The target is a RES domain-containing protein from Pseudomonadota.

Target sequence: MAYRIADARHALMDGYGALMFGGRWNSPGFEVIYASLSYSCAMLEVLAHIGRQGIIPKNHRYIKISIPQSLKIESFAKQNKHWNSPDTIASRAYGDKWIKEERTVALIVPSVVATEDKDIVINPKHPDYRKIKASPPQDIIWNERLFT

Starting binder sequence: MKLKKFLAKVPRKYRRFLKFAKATSDEERKRRLAEYFVHFLEDEVKELANDDSVDSEKLKKFKEALKDLEEKAEKNDLLEALLEFYKKFKEIFQ

The site centers on a target helix carrying Tyr16, Leu19, Met20 and Phe21, flanked by loops bearing Arg9, His10, Asp14 and Lys58. The 94-residue minibinder meets it with helices 1 and 2. All structures and binding outcomes here are computer predictions, not measurements. Each variant makes replacements in the current lead, initially the starting binder.

## Variant 1

What happens with Lys13Tyr, Arg16Asn and Arg32Ile together?

Result: The variant is far less likely to bind, by the model. Originally, binder Lys13 touches target Phe21, binder Arg16 hydrogen-bonds to the target's Met20 backbone, and binder Arg32 forms a salt bridge with target Asp14. Losing that bridge may matter, but the variant cannot be placed reliably.

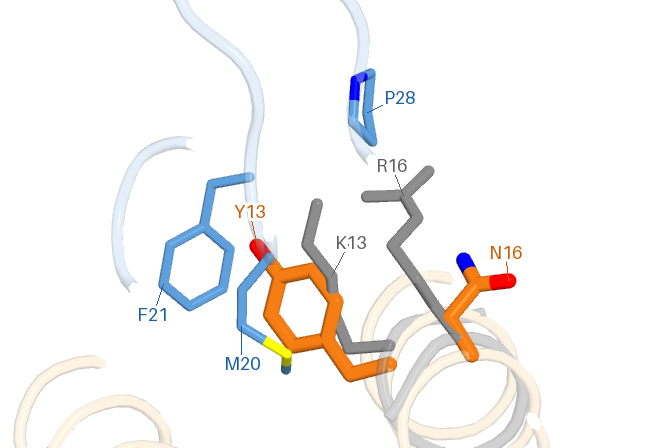
Arg16Asn and Lys13Tyr overlaid on the earlier pose, with old side chains gray, new ones orange, and target Met20, Phe21 and Pro28 blue. Throughout, dashed lines are the polar contacts of just the one model drawn; the text goes by what most predictions agree on, which may be fewer bonds.

## Variant 2

How do Arg16Val and His39Gln fare?

Result: The pair is computed to be unfavorable. Binder Arg16 rests on target Pro28, while binder His39 touches target Arg9 and hydrogen-bonds to target His10. Either loss could count, as the new pose is uncertain.

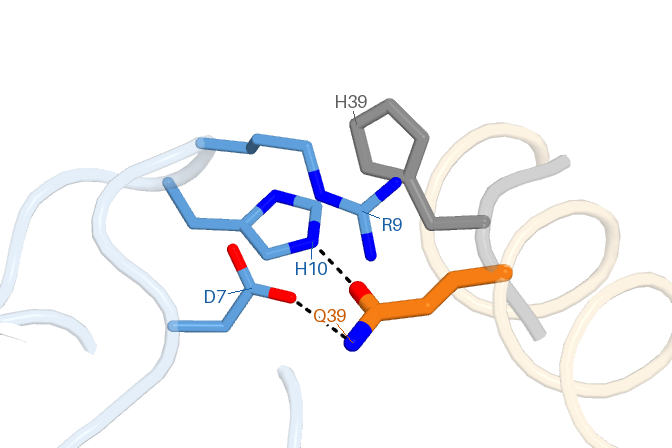
His39Gln beside target Asp7, Arg9 and His10.

## Variant 3

What if His39Gln accompanies Arg32Leu instead?

Result: This is expected to reduce affinity. Leucine cannot reproduce arginine's charge pairing with target Asp14, but without a dependable pose, its effect and glutamine's remain unclear.

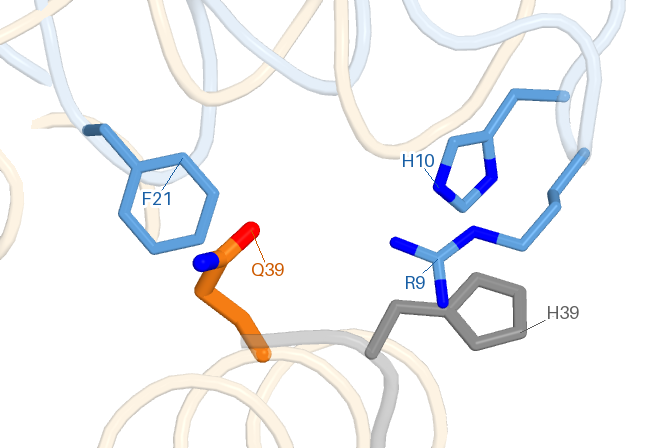
His39Gln overlaid on the earlier pose, with target Arg9, His10 and Phe21.

## Variant 4

What do Arg29Leu and Tyr36Phe do in helix 2?

Result: Binding becomes less likely, by the model. The replacements remove a charge paired with target Glu31 and a hydroxyl that probably supplies the hydrogen bond to target Asp14. These polar losses are plausible causes, though the new arrangement is unresolved.

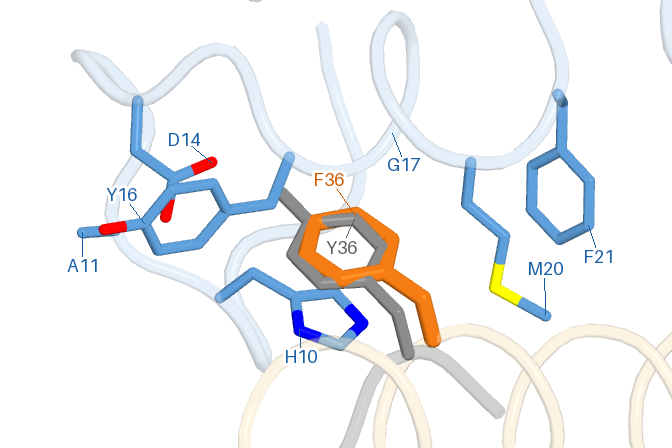
Tyr36Phe among target His10, Asp14, Tyr16 and Gly17.

## Variant 5

How does helix 2 respond to Arg29Lys and Lys46Glu?

Result: The pair is expected to enhance affinity and becomes the current lead. Binder Lys29 keeps arginine's contacts with target Tyr16 and Glu31 without crowding the positive target Lys125. Binder Glu46 turns a like-charge encounter with target Lys58 into a salt bridge. Both may relieve repulsion.

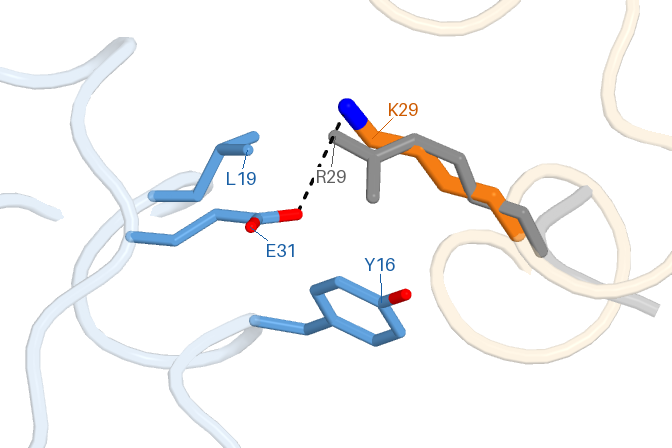
Arg29Lys near target Tyr16, Leu19 and Glu31.

## Variant 6

What follows from Lys13Tyr, Phe20Gln and Glu47Ile?

Result: The combination is computed to be favorable and is carried forward. Binder Tyr13 offers a ring to target Phe21, and binder Ile47 meets target Gln53 and Ile55, where glutamate hardly reached. Binder Gln20 keeps target Leu19 but gives up target Met20, Pro28 and Gly29. Binder Arg16 and Phe37 also lose their interactions with target Met20. New packing may outweigh these losses, but no replacement earns individual credit.

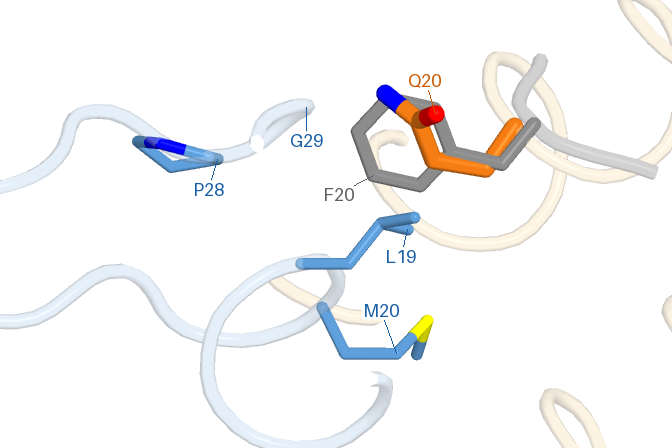
Phe20Gln with target Leu19, Met20, Pro28 and Gly29.

## Variant 7

Where do Arg32Phe and Tyr36Gln take the design?

Result: They are expected to reduce affinity greatly. Binder Phe32 still touches target Tyr16, and binder Gln36 hydrogen-bonds to target His10. However, both the salt bridge and the hydrogen bond to target Asp14 vanish, a likely cost.

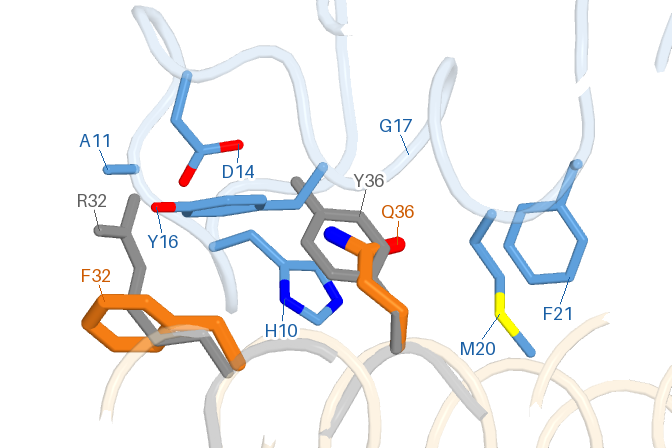
Tyr36Gln and Arg32Phe around target His10, Asp14 and Tyr16.

## Variant 8

What about Tyr36Glu with Glu46Asp?

Result: By the model, this variant is much less likely to bind. No trustworthy pose emerges. Glutamate may be repelled by target Asp14 where tyrosine fitted, and the shorter aspartate may struggle to reach target Lys58.

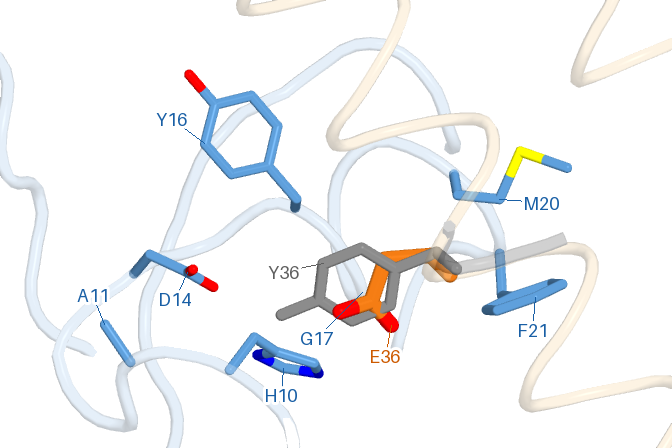
Tyr36Glu near target His10, Asp14, Tyr16 and Phe21.

## Variant 9

What does Arg16Asn do alone?

Result: It is computed to be favorable, giving a new current lead. Arginine only leaned on target Pro28, whereas asparagine's short amide hydrogen-bonds to the backbone of target Leu19 and Met20. Binder Leu33 and Phe37 gain contact with those residues, respectively, suggesting a closer fit. Variant 1 also contains this replacement, which shows how a group can mask a useful change.

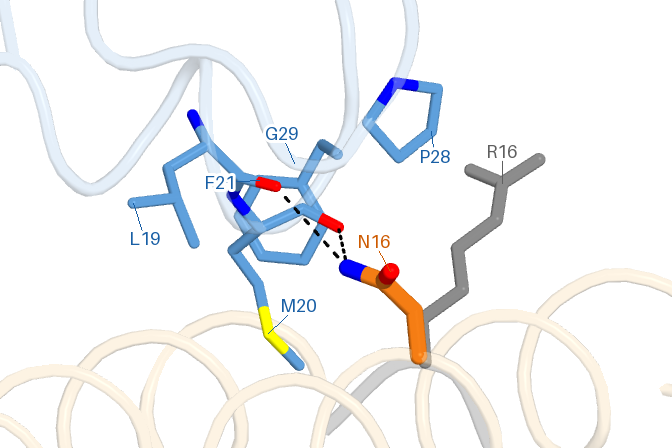
Arg16Asn beside target Leu19, Met20 and Pro28.

## Variant 10

How do Asn16Arg and Tyr36Gln work together?

Result: The pair is computed to be strongly unfavorable. Restoring arginine forfeits the backbone hydrogen bonds. Binder Gln36 bonds to target His10 but loses tyrosine's packing against target Asp14 and Phe21, which probably adds to the cost.

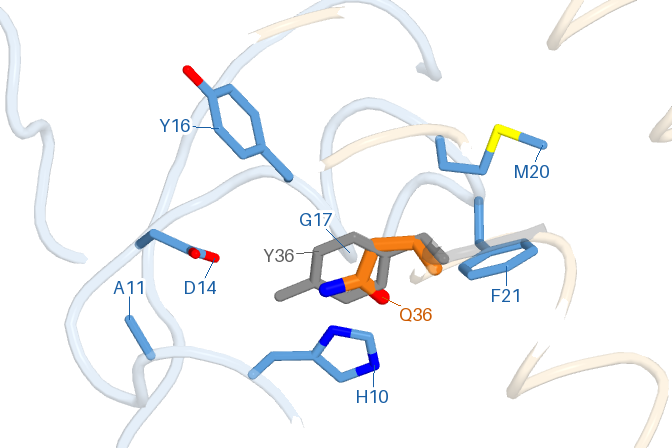
Tyr36Gln among target His10, Asp14, Tyr16 and Phe21.

## Variant 11

What comes of Leu33Phe and Asp43Asn?

Result: Reduced affinity is expected. Binder Phe33 touches target Tyr16, Leu19 and Met20, just as leucine does. Binder Asn43 swaps repulsion from target Asp7 for a hydrogen bond but sacrifices the salt bridge to target Arg9, possibly a poor trade. Binder Tyr36 also loses contact with target Phe21.

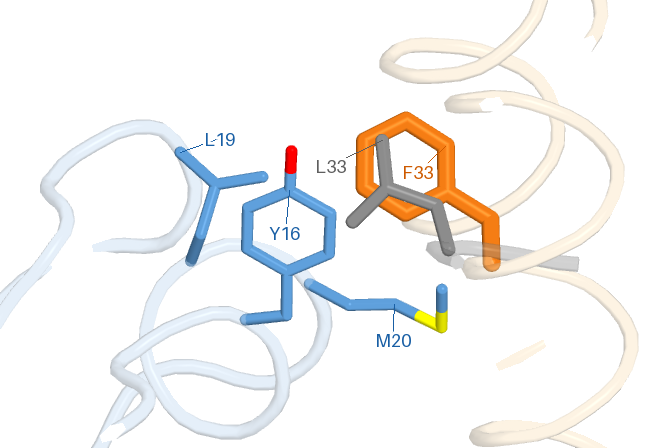
Leu33Phe against target Tyr16, Leu19 and Met20.

## Variant 12

And if Asp43Asn comes with Leu33Ser?

Result: This variant is also less likely to bind, by the model. The small serine scarcely reaches the hydrophobic patch that leucine covers. Binder Asn43 hydrogen-bonds to target Asp7 and Arg9, but the salt bridges to target Arg9 and Asp14 both disappear. Lost packing and lost charge pairing could each contribute.

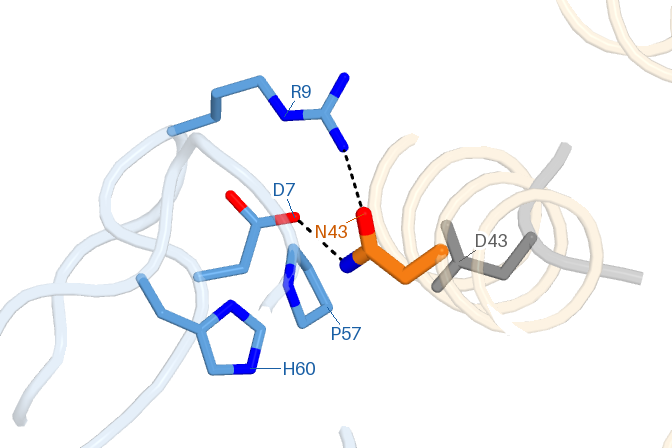
Asp43Asn near target Asp7, Arg9 and Pro57.

## Variant 13

How does helix 1 take Phe17Leu and Leu18Met?

Result: The variant is more likely to bind, by the model, and becomes the current lead. Binder position 17 touches target Met20 before and after, while binder position 18 has no lasting target contact. The contacts do not explain the gain.

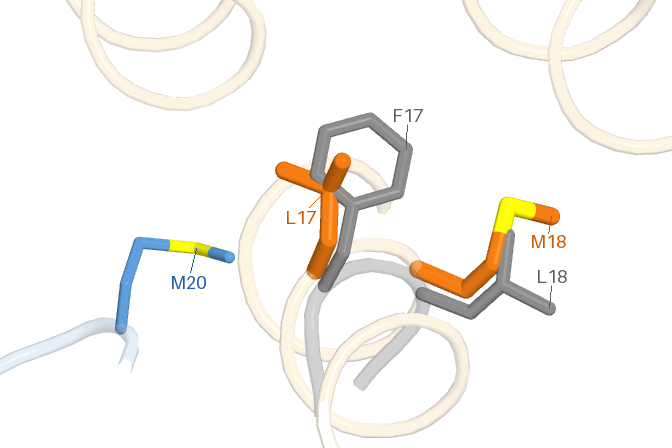
Phe17Leu and Leu18Met with target Met20.

## Variant 14

What is the effect of Asn50His and Leu83Val?

Result: Expected affinity is essentially unchanged, so the current lead stays. These positions, in helices 2 and 4, make no consistent target contact in either form.

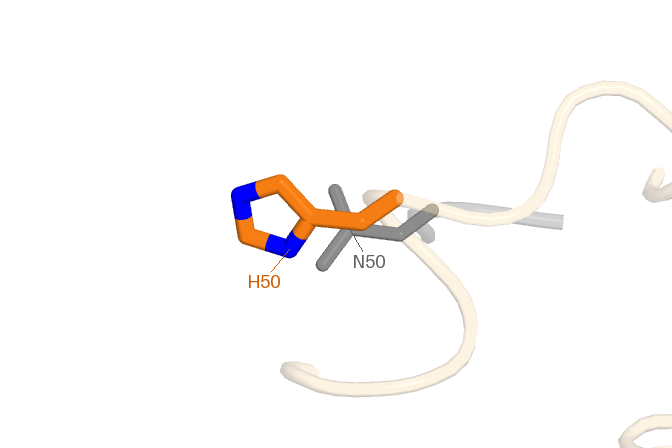
Asn50His, with no target residue close enough to draw.

## Variant 15

What does Ala8Arg do in helix 1?

Result: It is computed to be about neutral and is not kept. Neither alanine nor the longer arginine engages the target steadily.

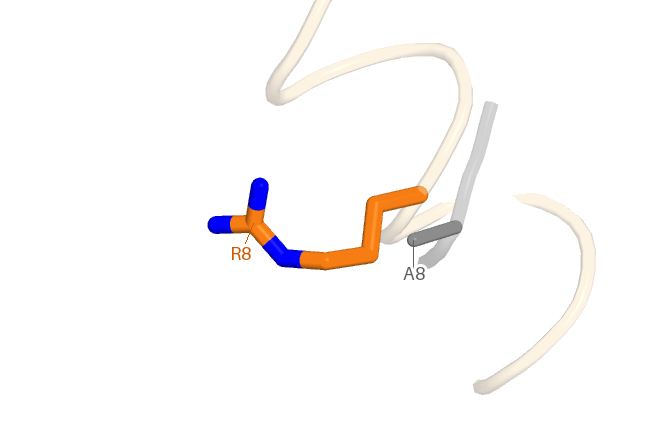
Ala8Arg, with no target residue within drawing range.

## Variant 16

How do Tyr13Phe, Leu33Ile and Tyr36Trp fare?

Result: A large reduction in affinity is expected. Binder Phe13 keeps target Phe21 and adds target Met20, while binder Ile33 loses target Leu19. Binder Trp36 retains the hydrogen bond to target Asp14 but loses target Met20. Altered shape may spoil the fit despite similar chemistry.

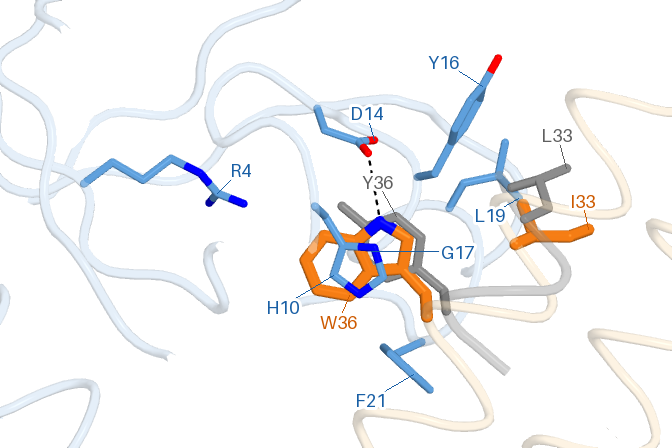
Tyr36Trp and Leu33Ile among target Asp14, Tyr16, Leu19 and Phe21.

## The final design

The best design overall is variant 13: MKLKKFLAKVPRYYRNLMKQAKATSDEEKKRRLAEYFVHFLEDEVEILANDDSVDSEKLKKFKEALKDLEEKAEKNDLLEALLEFYKKFKEIFQ

It carries Lys13Tyr, Arg16Asn, Phe17Leu, Leu18Met, Phe20Gln, Arg29Lys, Lys46Glu and Glu47Ile. By the model, it is far more likely to bind than the starting binder, and its interface is confidently predicted.

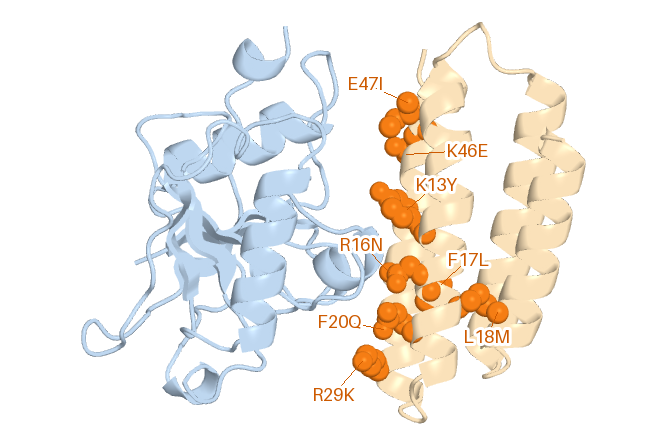
The final complex, with the target pale blue, the binder pale orange, and side chains that differ from the start as orange spheres.

The predictions favor a binder that covers the target's hydrophobic helix with aromatic side chains at binder positions 13, 36, 37 and 40 and leucines at 17 and 33. Binder Asn16 adds a short amide that bonds to the target backbone, the only gain traced to a single replacement.

Around this patch, they favor complementary polar groups: binder Arg32 for target Asp14, binder His39 for target His10, binder Glu42 and Asp43 for target Arg9, and binder Glu46 for target Lys58.

The predictions discourage removing the charge of binder Arg32 or Asp43, and replacing binder Leu33, Tyr36 or His39. Every variant doing so fares worse, although each also carries another replacement. Binder Tyr36 deserves particular care, since it spans both the target's hydrophobic helix and the polar loop beside it.